Interface replacements in an antibody Fv against a DUF2188 protein

The starting design was an antibody Fv modelled across strands and loops of a DUF2188 domain-containing protein from Bacillaceae. All structures and binding effects described here were predicted, not measured.

Target sequence: MEAKIFHVVPNEEKNKWDIKIEGRDHAEKTFDKKDIATDEARKLADEARPSQVVLHRENGEIEDVSKYSTNG

Starting design: VH: QVQLVESGPGRVKPSQTLSLTCTVSGDSINNFLVAWNWIRQPAGKELEWIGRILNLVFTSYNPSLKSRVTISVDRSKNEFSLTLNSVTAADTAVYFCGRQRLLHYFDYWGQGTLVTVSS VL: AIQMTQSPSTLSASVGDRVTITCRASQDISSDLAWYQQKPGKAPKLLIYDASTLQSGVPTRFSGSGSGTEFTLTISSLQPDDFASYYCQQSYDYWTFGRGTKVEIK

Structure prediction before any mutation:
Amino acid sequence: MEAKIFHVVPNEEKNKWDIKIEGRDHAEKTFDKKDIATDEARKLADEARPSQVVLHRENGEIEDVSKYSTNG
Amino acid sequence: QVQLVESGPGRVKPSQTLSLTCTVSGDSINNFLVAWNWIRQPAGKELEWIGRILNLVFTSYNPSLKSRVTISVDRSKNEFSLTLNSVTAADTAVYFCGRQRLLHYFDYWGQGTLVTVSS
Amino acid sequence: AIQMTQSPSTLSASVGDRVTITCRASQDISSDLAWYQQKPGKAPKLLIYDASTLQSGVPTRFSGSGSGTEFTLTISSLQPDDFASYYCQQSYDYWTFGRGTKVEIK
Repeated sequence: MEAKIFHVVPNEEKNKWDIKIEGRDHAEKTFDKKDIATDEARKLADEARPSQVVLHRENGEIEDVSKYSTNG
Repeated sequence: QVQLVESGPGRVKPSQTLSLTCTVSGDSINNFLVAWNWIRQPAGKELEWIGRILNLVFTSYNPSLKSRVTISVDRSKNEFSLTLNSVTAADTAVYFCGRQRLLHYFDYWGQGTLVTVSS
Repeated sequence: AIQMTQSPSTLSASVGDRVTITCRASQDISSDLAWYQQKPGKAPKLLIYDASTLQSGVPTRFSGSGSGTEFTLTISSLQPDDFASYYCQQSYDYWTFGRGTKVEIK
């Protein structure tokens, strides 16, 4: 079973942060602050297990990958 | 200007491994705001996304090809590569490398290289 | 996977004609659609992204419209440089392409 992957990425045009699902162009949600986007991405991932949250730095570099396994 | 150039053998025998390299100029393979992709086009058919590599190591592959595909980076040469195992005639296609804005659109493509799978 | 149905497969037109190419998605893809132009022996070139946003350097005679499941690429006045194949590509759930539309000289 493929895990759903939520990326927290810098918004291309503004000093904002997008939550994007791997393979999807459209942002699920956009926030002014990274820590708020991160908290929301973790909530979404917890609800969509199995899942992952991939955090990116402002330069796009991946800084963290958190895995949310199935309840079991 | 960003340029991508595919290189590799033009012919591969059935059951063998296809290996291609994309050389990047005008940008760095360490540009973490883009992903590096392989796409192919069989004659007379639609383009098919093969897979991509992001941040040097984070790979995603087309489910139909996933079991046979590996994409990797050579930072010292500013290149990324495609390996496709156990090829058949169905793998005959023009292979393109492509740069993708982070989770968005493909803004630069290579010219493509034809790979023919035949005995 | 999301299937992209592109029509027509071939279109014969004259310089100056208004050309319309349609792409239909097998499910709602919002506005996550791009259009590419490909000439024989050349790499595909991005024309339009986000369904209607023109890529920098692309002539204004190209336009895109639509959302949801139905999308259109329009060339308002066909030029000799526009005889090529055109592909739509969805980016809502990974990346799948239409079969293409070849625009030929009538």

Numbering is sequential along each chain. Binder residues are labelled heavy or light, and all others belong to the target.

Heavy F58 lay against target strand residues I5, H7 and V54 and loop residue I62, with heavy L103 against H7 and K20. Heavy F32, L33 and N55 covered the target loop from N59 to I62, and heavy R52 and R101 formed salt bridges with target E22 and E12, respectively. The light chain met G23, D25 and H26. Each design was built on, and compared with, the best one so far, called the template.

The design with heavy L33->P and light D32->W was predicted to bind far less tightly than the template. Leucine had rested on target N59, and aspartate had hydrogen-bonded to the H26 backbone. The new complex could not be modelled reliably. Proline may have distorted its loop, or tryptophan may have been too bulky.

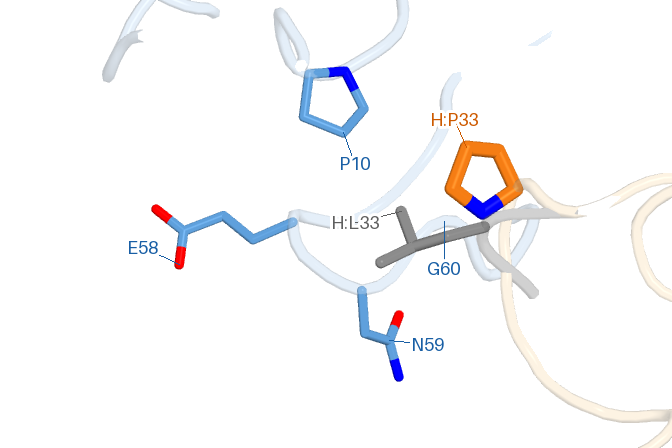
Heavy L33->P laid onto the template's pose, with the old side chain gray, the new one orange, and target P10, E58, N59 and G60 blue. The close-ups each come from a single predicted structure, whose polar contacts are dashed; the discussion ignores those that don't recur across predictions.

With heavy F32->M, heavy L33->F and light D50->S, predicted engagement remained about steady, and the template was retained. Methionine kept the contacts with target G60 and E61, while the new phenylalanine reached G60 as well as N59. Serine removed a negative charge near D25 but scarcely contacted it.

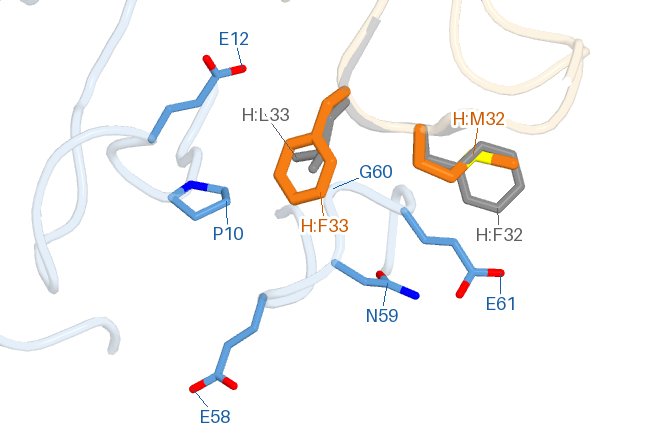
Heavy F32->M and L33->F beside target E12, N59, G60 and E61.

Carrying heavy S60->T and heavy L103->F, the modelled complex appeared more stable, and this design became the template. Threonine preserved the hydrogen bond to target E22 and added packing against it. Phenylalanine kept leucine's contacts with H7 and K20 and extended to E22 and R24. Fuller packing plausibly outweighed the loss of the hydrogen bond from light D32 to the target H26 backbone, although neither replacement was tested alone.

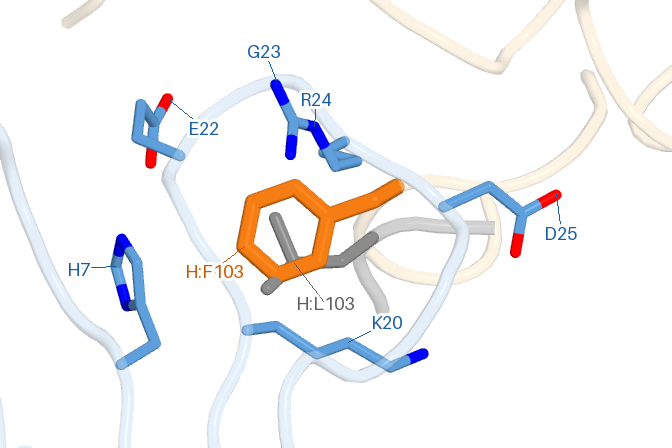
Heavy L103->F among target H7, K20, E22 and R24.

The design combining heavy F103->H and light D93->E was predicted to associate less readily and was set aside. Histidine gained a hydrogen bond to target E22 but lost contact with K20 and R24. The glutamate, like the aspartate before it, only grazed the target, making the smaller, more polar ring the likelier cause.

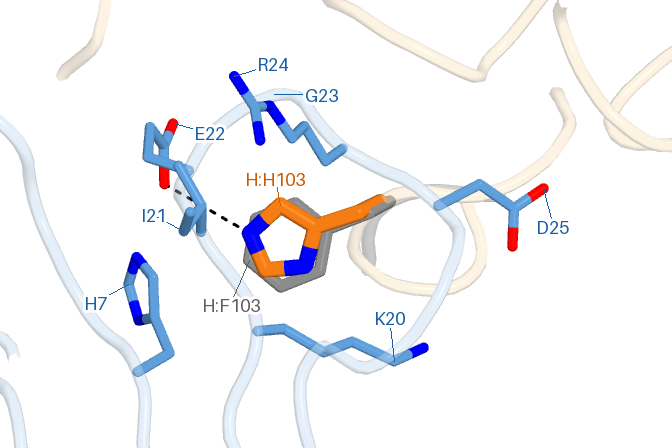
Heavy F103->H with target H7, K20, E22 and R24.

Following heavy L54->V and light Y94->S, the target was expected to be bound less well than by the template. Valine lost leucine's marginal contact with target H7 and H56. Serine retained the backbone hydrogen bond with G23 but not tyrosine's packing against E22 and G23, suggesting that the ring contributed something the backbone could not.

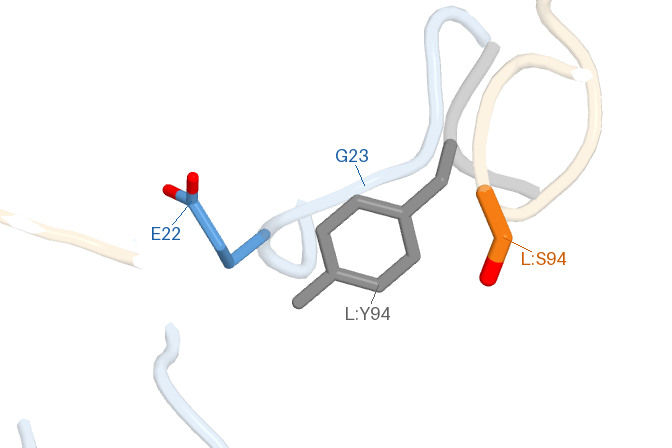
Light Y94->S beside target E22 and G23.

The design with heavy L33->R and light D32->Y was predicted to bind more tightly and became the template. Arginine still lay against target N59 and formed a salt bridge with E12, while heavy R101 lost its own. Tyrosine gave up a hydrogen bond to H26 but covered D25 and H26 without placing a like charge beside D25. Light Y92 also gained a backbone hydrogen bond to H26, and heavy N55 lost its bond to G60. Better charge matching with these acidic loops may explain the joint gain.

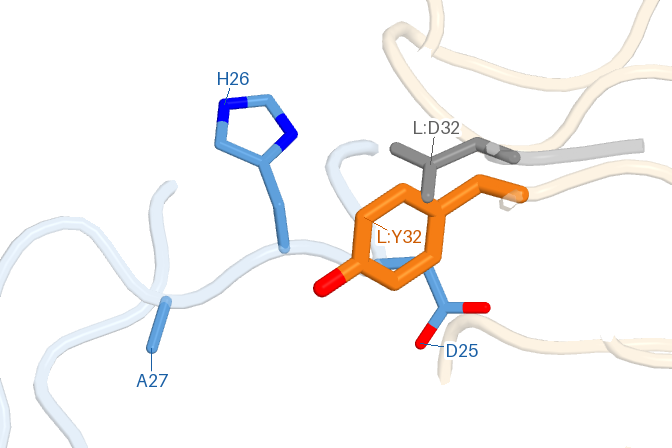
Light D32->Y beside target D25, H26 and A27.

With heavy R33->I, heavy F58->N and light Y94->D, predicted engagement faded sharply, and no dependable binding geometry emerged. The replacements removed the partner of target E12, the ring against I5, H7, V54 and I62, and the ring against E22 and G23. Any of these losses could have mattered.

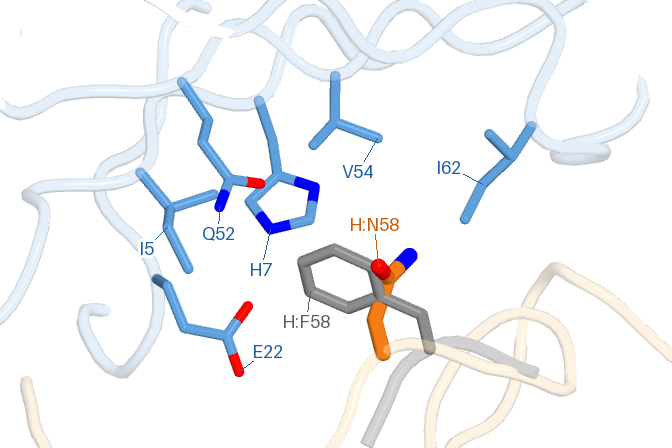
Heavy F58->N laid onto the template's pose, with target I5, H7, V54 and I62.

Carrying heavy F32->G, heavy F103->Y and light Y32->R, the computed complex appeared far less stable than the template. The original rings had contacted target N59 to E61, the patch around H7 and K20, and D25 and H26, respectively. The variant's placement was too uncertain to show which change was responsible.

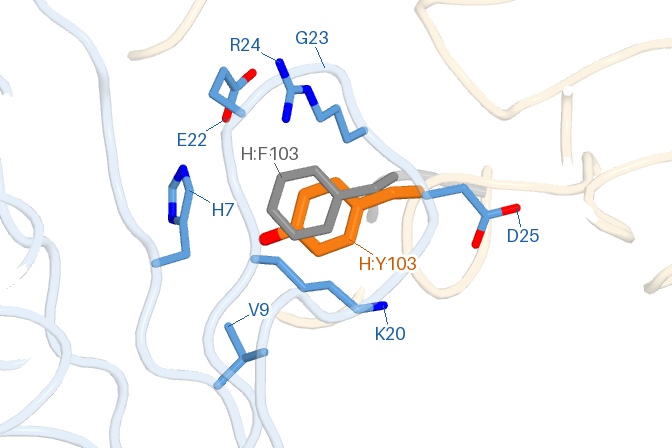
Heavy F103->Y with target H7, V9, K20, E22 and R24.

The design combining heavy F32->Y, heavy H104->G and light D93->E was predicted to associate more readily, and all three replacements entered the template. Tyrosine kept the contacts with target N59, G60 and E61, and glutamate kept the salt bridge that aspartate had by then formed with R24. Glycine gave up histidine's hydrogen bond and packing with D25. These contacts did not explain the improvement.

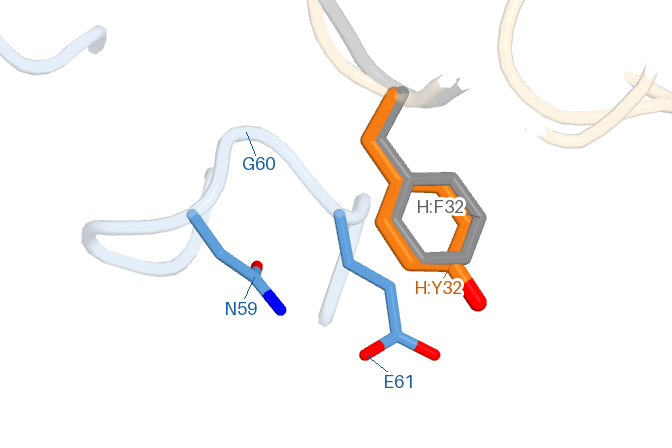
Heavy F32->Y beside target N59, G60 and E61.

Following heavy F103->Y and light S91->Y, the target was expected to be bound far less well. Heavy Y103 formed hydrogen bonds with target H7 and E22 but lost K20. Light Y91 still touched D25, without serine's backbone and side-chain hydrogen bonds. A small residue may be needed there to let the target loop approach, though the extra hydroxyl at heavy 103 could also have been costly.

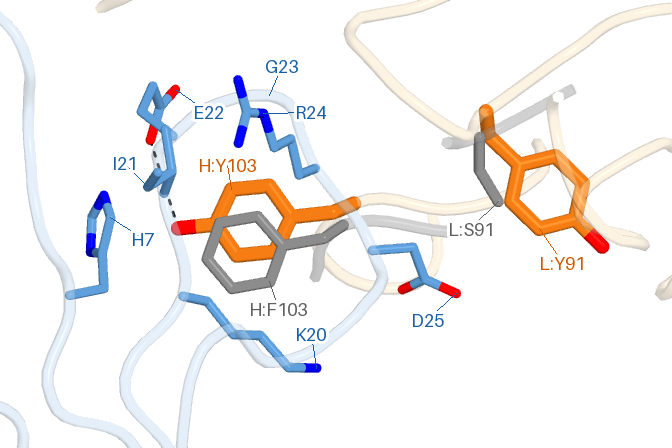
Heavy F103->Y and light S91->Y with target H7, K20, E22 and D25.

The design with heavy Y32->H and heavy F103->N was predicted to bind far less tightly than the template. Histidine kept target G60 and E61 but lost N59. Asparagine only brushed D25, whereas phenylalanine had spanned H7, K20, E22, R24 and D25. Vacating that patch was probably the larger cost.

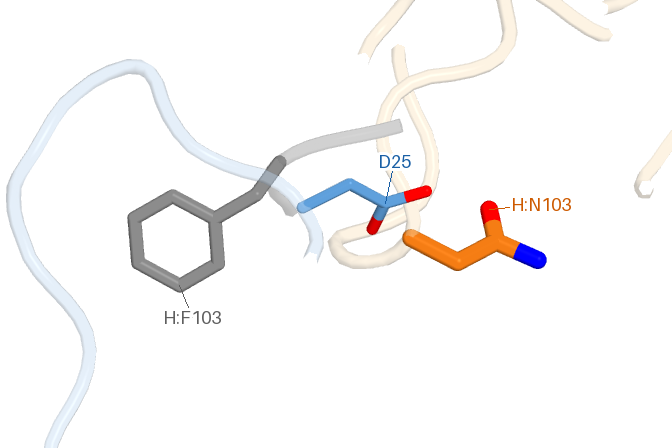
Heavy F103->N near target D25, with the template laid onto the new pose.

With heavy T60->H, light Y32->S and light Y94->E, predicted engagement fell far below the template's. Histidine maintained threonine's contacts with target E22. Serine exchanged packing against D25 and H26 for a hydrogen bond to D25, and glutamate kept only the backbone bond with G23. Heavy F103 also lost R24, and light Y92 its bond to H26. Polar side chains seemed poor substitutes for aromatic cover over this loop.

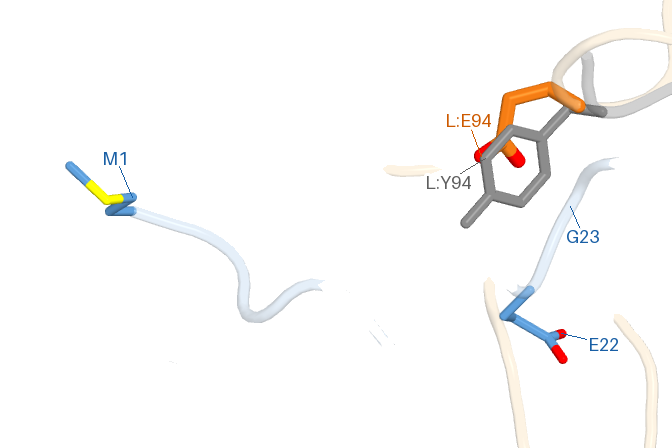
Light Y94->E with target M1, E22 and G23.

Carrying heavy R33->Y, light Y32->F and light E93->Q, the modelled complex appeared far less stable. The salt bridges with target E12 and R24 gave way to packing and, for glutamine, hydrogen bonds to R24 and the E22 backbone. Light F32 made no lasting contact. The binder sat differently as a whole, so these changes could not be read as purely local effects.

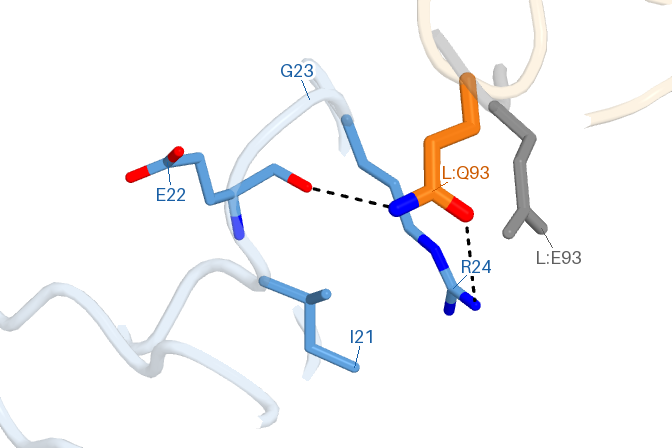
Light E93->Q beside target I21, E22, G23 and R24.

The design combining heavy F103->D and light W95->S was predicted to associate far less readily, and it could not be positioned with confidence. It removed the ring spanning target H7 and the K20 to D25 segment, along with the tryptophan against G23. Lost packing and a new negative charge near E22 and D25 were plausible causes.

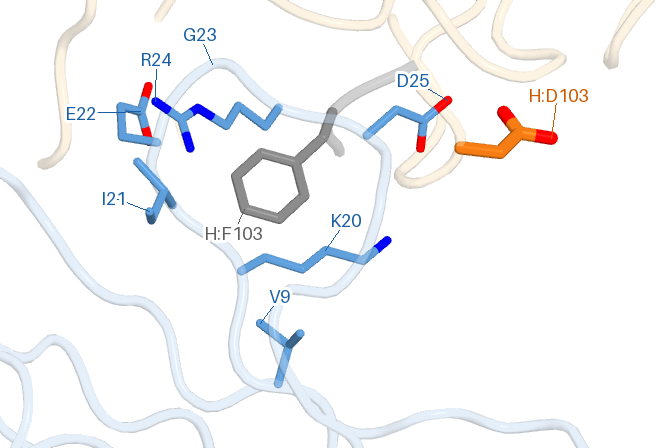
Heavy F103->D laid onto the template's pose, with target K20, E22, R24 and D25.

Following heavy N55->D and heavy F103->L, the target was expected to be bound far less well than by the template. Aspartate kept the hydrogen bond to the target I62 backbone but brought a like charge close to E61. Leucine retained K20, E22 and R24 while losing H7 and D25. Repulsion and reduced packing may both have contributed.

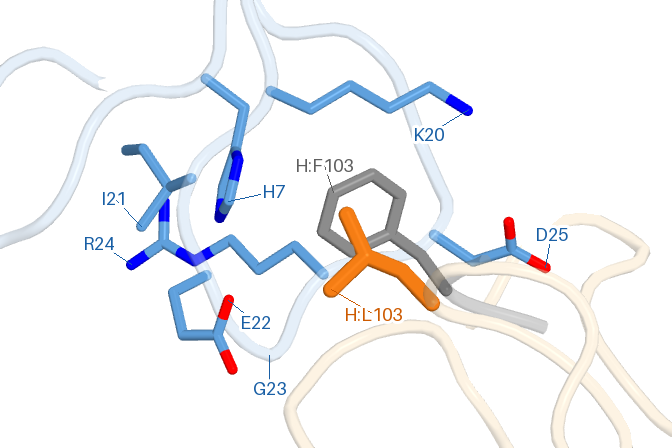
Heavy F103->L among target H7, K20, E22, R24 and D25.

The best design overall carried heavy F32->Y, L33->R, S60->T, L103->F and H104->G, with light D32->Y and D93->E. It was predicted to bind far better than the starting design, with a confidently modelled interface.

Final design: VH: QVQLVESGPGRVKPSQTLSLTCTVSGDSINNYRVAWNWIRQPAGKELEWIGRILNLVFTTYNPSLKSRVTISVDRSKNEFSLTLNSVTAADTAVYFCGRQRLFGYFDYWGQGTLVTVSS VL: AIQMTQSPSTLSASVGDRVTITCRASQDISSYLAWYQQKPGKAPKLLIYDASTLQSGVPTRFSGSGSGTEFTLTISSLQPDDFASYYCQQSYEYWTFGRGTKVEIK

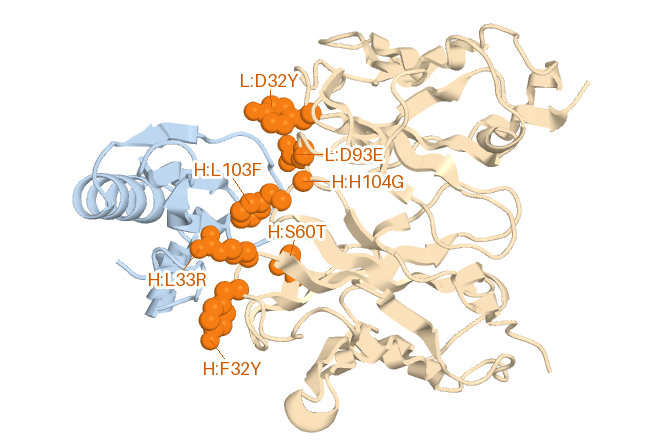
The whole final complex, with the target pale blue, the binder pale orange and side chains that differ from the start as orange spheres.

Because replacements always came in groups, preferences at single positions remained inferences. The predictions favored phenylalanine at heavy 103, spanning target H7 and the K20 to D25 segment, and aromatic side chains at heavy 58 on the strands and at light 32, 94 and 95 along the G23 to H26 loop. Tyrosine suited light 32, and a large side chain at heavy 32 covered N59 to E61. Around this packing, the favored design paired heavy R33 with target E12, heavy R52 and T60 with E22, and light E93 with R24. Small light S91 hydrogen-bonded to D25, and neutral heavy N55 to the I62 backbone. The predictions disfavored designs with smaller or more polar residues at heavy 103, loss of the light-chain rings, bulk at light 91, or added negative charge beside target E22, D25 or E61.